User: The target is an ATP-binding protein from the PVC group, possibly just one domain: MSTEPSKVFEKRFQNRLAELGHATEEAMHFIEENGIRGQAVYAVNLAIEEMATNILKYGYDDDAAHEIFLRMELYVGHLVVVLEDDGHEFNPLDAPAPNVSLSAEKRELGGLGICLVRKFAEQMRYERLNGRNRLTITIRC

The starting binder is a nanobody: QVQLQESGGGLVQAGGSLRLSCAASGSIADMLALTWYRQAPGKQREWVATMVPGRGDGYASSVEGRFTLSRDNAKNTVYLQMNSLKPEDTAVYYCNLFKDDDDYWGQGTQVTVSS

Where do they meet?

Advisor: Mainly on target helices carrying Q39, Y42, E50, L116, K119 and F120. The binder uses CDR2, CDR3, a little CDR1, and framework residues Y37 and W47, numbered sequentially rather than by an antibody scheme. Every structure and binding outcome here comes from computation, not experiment.

User: The binder's D100, in CDR3, has no steady target contact. Would D100G improve on the start?

Advisor: No, it's predicted to be a lateral change. Glycine grazes the target's P98, V100 and C115, while binder D30 reaches V100 and binder L32 reaches C115. These contacts seem to add little, and the start remains the baseline, our best design so far.

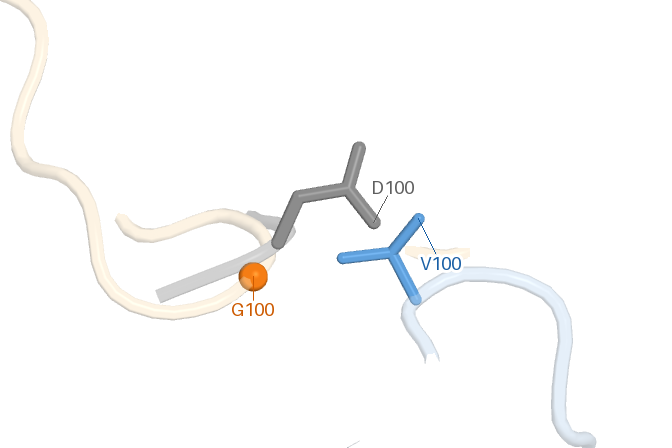
D100G near the target's V100, with the old side chain gray, the new one orange and target residues blue. Only one of the repeated predictions is pictured each time, with dashes for its possible hydrogen bonds; a bond that most other predictions lack is treated as absent in the text.

User: Binder V52, in CDR2, rests against the target's Y42 and L116. True or false: V52L would boost affinity.

Advisor: False; predicted affinity goes down. Leucine touches the same residues, so the contacts don't explain the loss, though its extra bulk may fit poorly. V52 stays.

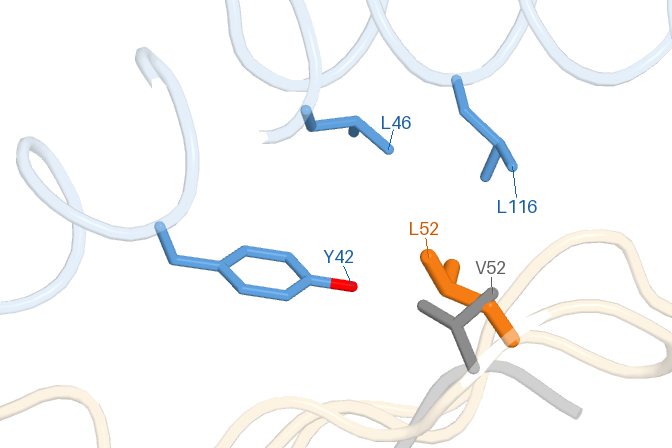
V52L with the target's Y42, L46 and L116.

User: Binder G56, in CDR2, makes a backbone hydrogen bond to the target's Y42. Imagine a version differing only by G56R. How would it compare?

Advisor: Its predicted affinity is higher. The backbone bond survives, and arginine adds a salt bridge to the target's E49, a plausible source of the gain. G56R enters the baseline.

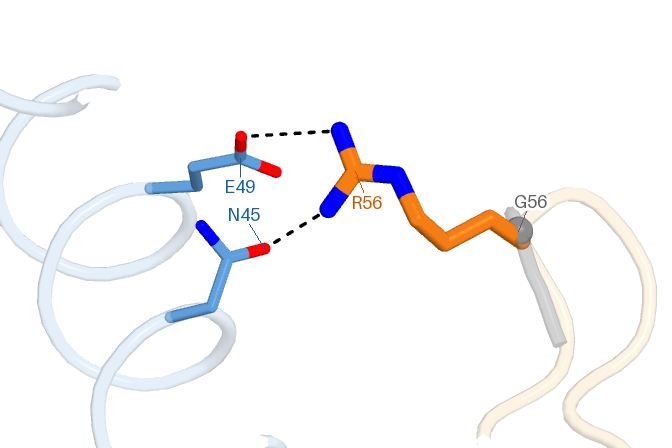
G56R with the target's N45 and E49.

User: Binder G58, also in CDR2, just brushes the target's Y42. Would swapping in G58M help?

Advisor: No, the prediction is a large setback. The design has no reliable pose from which to read contacts. Perhaps a side chain crowds Y42, or the backbone needs glycine's flexibility. G58 stays.

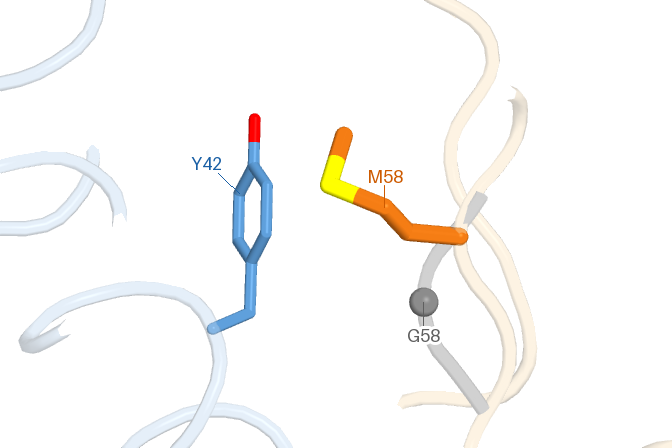
G58M beside the target's Y42.

User: Binder R55, in CDR2, forms a salt bridge with the target's E50. True or false: R55T would raise affinity.

Advisor: False; predicted affinity falls sharply. The pose shifts, and threonine only skims the target's Y42 and E50. It probably offers too little surface to make up for the lost bridge, so the baseline stands.

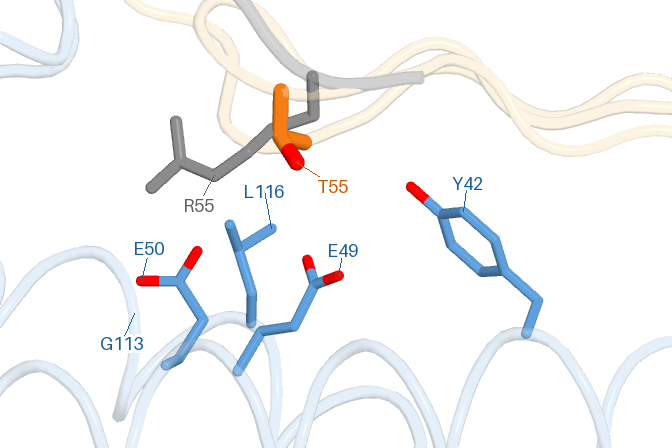
R55T with the target's Y42, E49, E50, G113 and L116.

User: Imagine V52I, F98L and D100G together. Binder V52 contacts the target's Y42 and L116, F98 in CDR3 lies against its K119, and D100 has no steady partner. How does that compare?

Advisor: Predicted affinity is much lower, with no dependable pose. D100G made little difference on the starting design, which casts suspicion on the other two without separating them. None is kept.

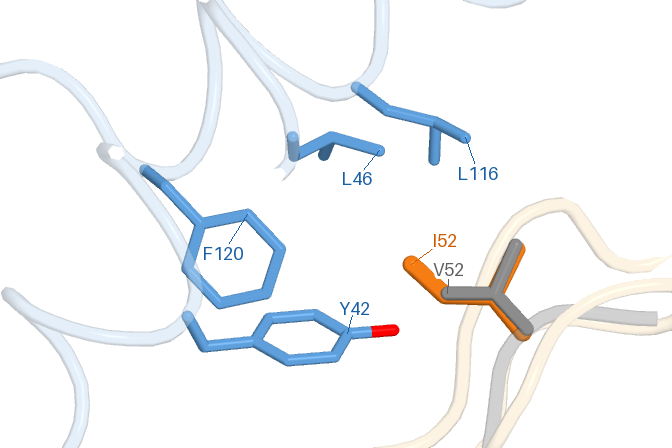
V52I with the target's Y42, L46, L116 and F120.

User: Would T50D, G58V and F98Y together improve the binder? Its T50, in CDR2, leans on the target's Y42, G58 grazes that ring, and F98 meets K119.

Advisor: No, a large setback is predicted, and the pose is uncertain. A charge beside an aromatic ring, bulk at 58 or an added hydroxyl at 98 could each be responsible. The baseline is unchanged.

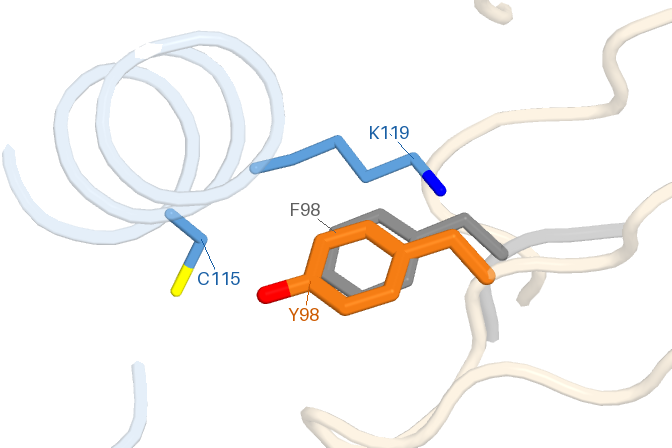
F98Y with the target's C115 and K119.

User: Back to binder R55 and its bridge to the target's E50. True or false: R55F would boost affinity.

Advisor: True, predicted affinity goes up. Phenylalanine settles against the target's Y42, N45, L46 and E49. Broad contact between a flat ring and this helix apparently outweighs the salt bridge. R55F joins G56R in the baseline.

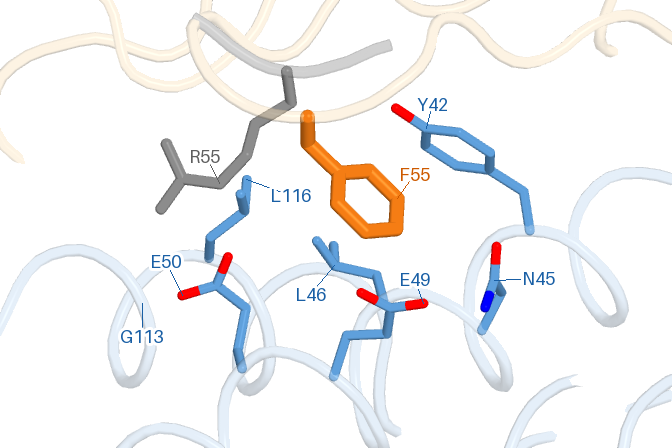
R55F with the target's Y42, N45, L46, E49, E50, G113 and L116.

User: Imagine F55L, replacing the ring that covers the target's Y42, N45, L46 and E49. How would affinity compare?

Advisor: It is predicted to be far lower. Leucine contacts only the target's E50. Hydrophobicity alone seems insufficient, and the ring's size and shape probably matter. F55 stays.

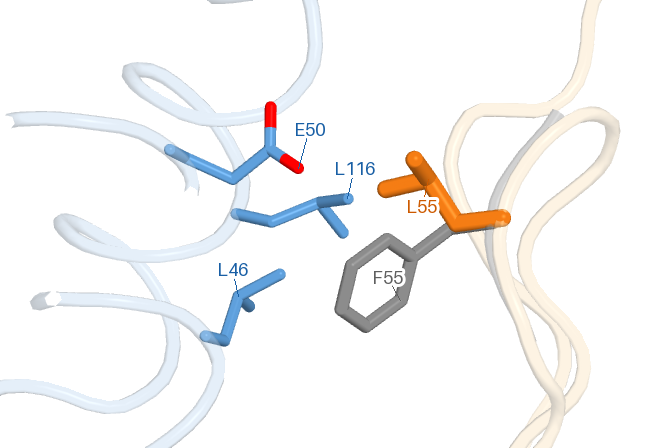
F55L with the target's L46, E50 and L116, the old binder overlaid on the new pose.

User: Binder F98 now lies against the target's C115, L116 and K119. Would F98D be an improvement?

Advisor: No, it's a large predicted setback. Aspartate forms a salt bridge with K119, and binder N96 gains a hydrogen bond to that lysine. But the ring's nonpolar contacts vanish, along with binder D103's bridge to K119 and binder Y37's bond to the target's Q39. The new charge pair likely repays little of that, so F98 stays.

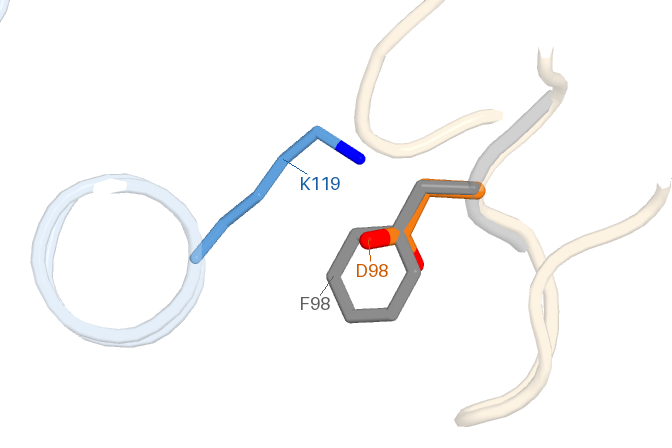
F98D with the target's K119, the old binder overlaid on the new pose.

User: Binder L32, in CDR1, touches the target's R107 and L112. True or false: L32Q would strengthen binding.

Advisor: False; predicted affinity stays about level. Glutamine only brushes the target's C115 and L116, suggesting that leucine's contacts contribute little. The baseline keeps L32.

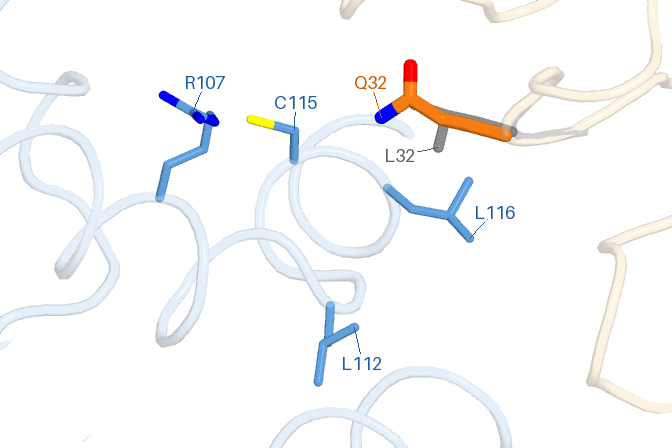
L32Q with the target's R107, L112, C115 and L116.

User: Binder R56 has its backbone bond to the target's Y42, a hydrogen bond to N45 and the bridge to E49. How would an R56V version compare?

Advisor: Predicted affinity is roughly unchanged. Valine retains only the backbone bond. Arginine helped over glycine earlier, but its side-chain bonds appear dispensable now, perhaps because F55 holds the same helix. R56 remains in the baseline.

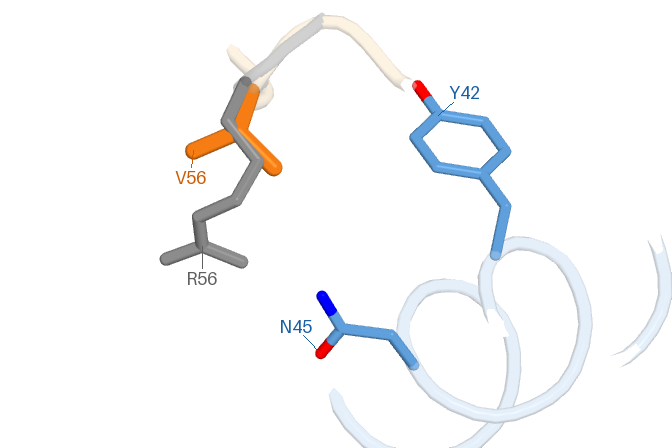
R56V with the target's Y42 and N45, the old binder overlaid on the new pose.

User: Would F55Y, D57A and F98L together beat the baseline? Binder F55 covers the target's Y42, N45, L46 and E49, neighboring D57 skims Y42, and F98 contacts C115, L116 and K119.

Advisor: No, the predicted setback is large. Tyrosine touches L46 and E50 and hydrogen bonds to the latter, alanine still skims Y42, and leucine reaches only K119. Binder Y37 also loses its bond to Q39. Thinner contact at both 55 and 98 may be the cause, but no replacement is isolated, and none is kept.

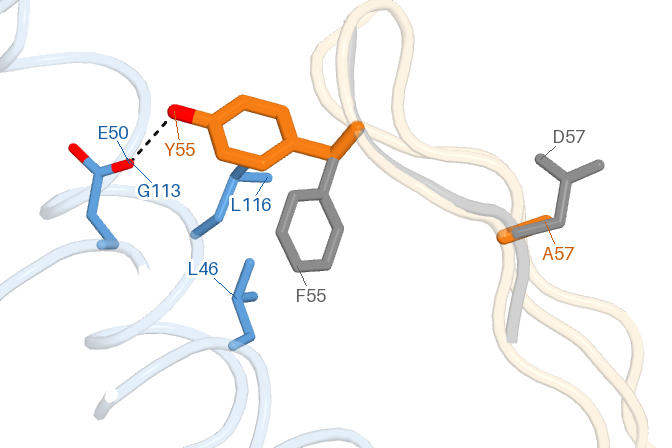
F55Y and D57A with the target's L46, E50, G113 and L116, the old binder overlaid on the new pose.

User: Binder L32 touches the target's R107 and L112, V52 contacts Y42 and L116, and D101, in CDR3, has no steady partner. True or false: combining L32E, V52S and D101G would boost affinity.

Advisor: True, predicted affinity rises. Serine hydrogen bonds to Y42, glutamate grazes C115 and L116, and glycine brushes C115. Binder N96 also gains a hydrogen bond to the target's K119. A small polar residue may suit the space beside Y42, but the credit belongs to the set, and all three enter the baseline.

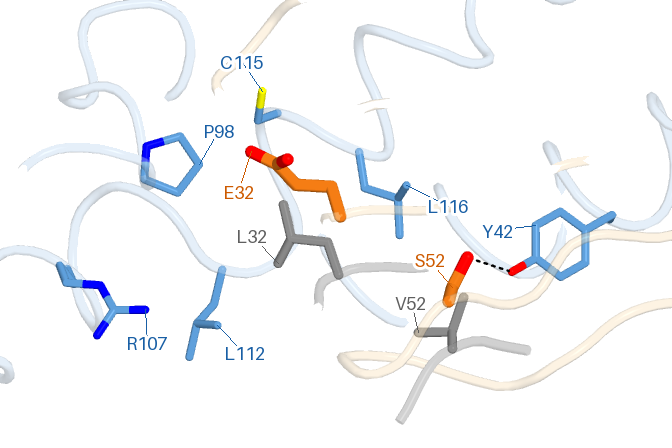
L32E and V52S with the target's Y42, P98, R107, L112, C115 and L116.

User: Imagine G58V, D100Y and G101N together. These binder positions lightly touch the target's Y42, N99 and C115, respectively. How would that compare?

Advisor: Predicted affinity is far lower, and no trustworthy pose emerges. Every design replacing G58 has lost its pose, which points toward that position, though the CDR3 replacements could contribute. The baseline stands.

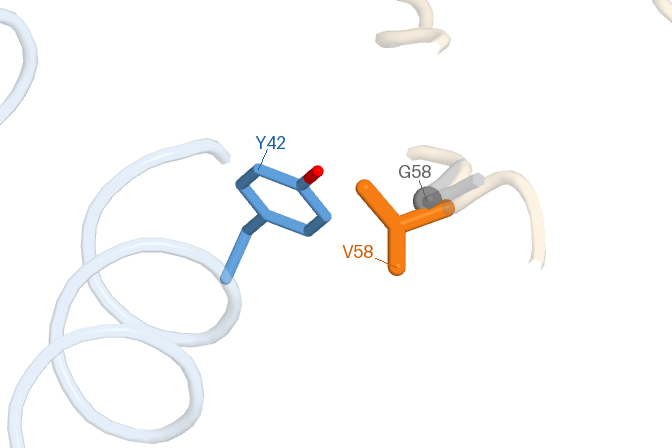
G58V beside the target's Y42, the variant overlaid on the earlier design's pose.

User: Which design is best overall?

Advisor: The one carrying L32E, V52S, R55F, G56R and D101G, predicted to bind far better than the start, with a confidently modelled interface: QVQLQESGGGLVQAGGSLRLSCAASGSIADMEALTWYRQAPGKQREWVATMSPGFRDGYASSVEGRFTLSRDNAKNTVYLQMNSLKPEDTAVYYCNLFKDGDDYWGQGTQVTVSS

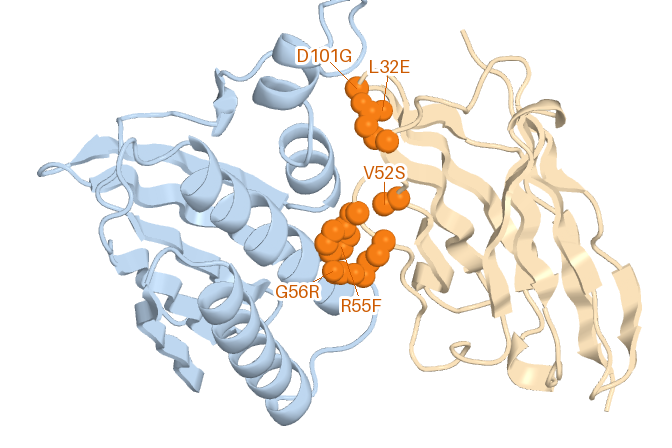
The final complex, with the target pale blue, the binder pale orange and side chains that differ from the start as orange spheres.

User: What does this target want from a binder?

Advisor: The predictions favor surrounding the target's Y42. Binder W47 and T50 lie against it, and S52 and the backbone of 56 hydrogen bond to it. Phenylalanine at 55 spans the helix from Y42 to E50, while arginine at 56 reaches N45 and E49, although valine does about as well.

Elsewhere, they favor phenylalanine at 98 against the target's C115 and K119, with binder N96 and D103 as polar partners for that lysine, and binder Y37 bonding to the target's Q39.

They disfavor threonine or leucine at 55, leucine at 52, aspartate in place of the ring at 98, and probably anything larger than glycine at 58.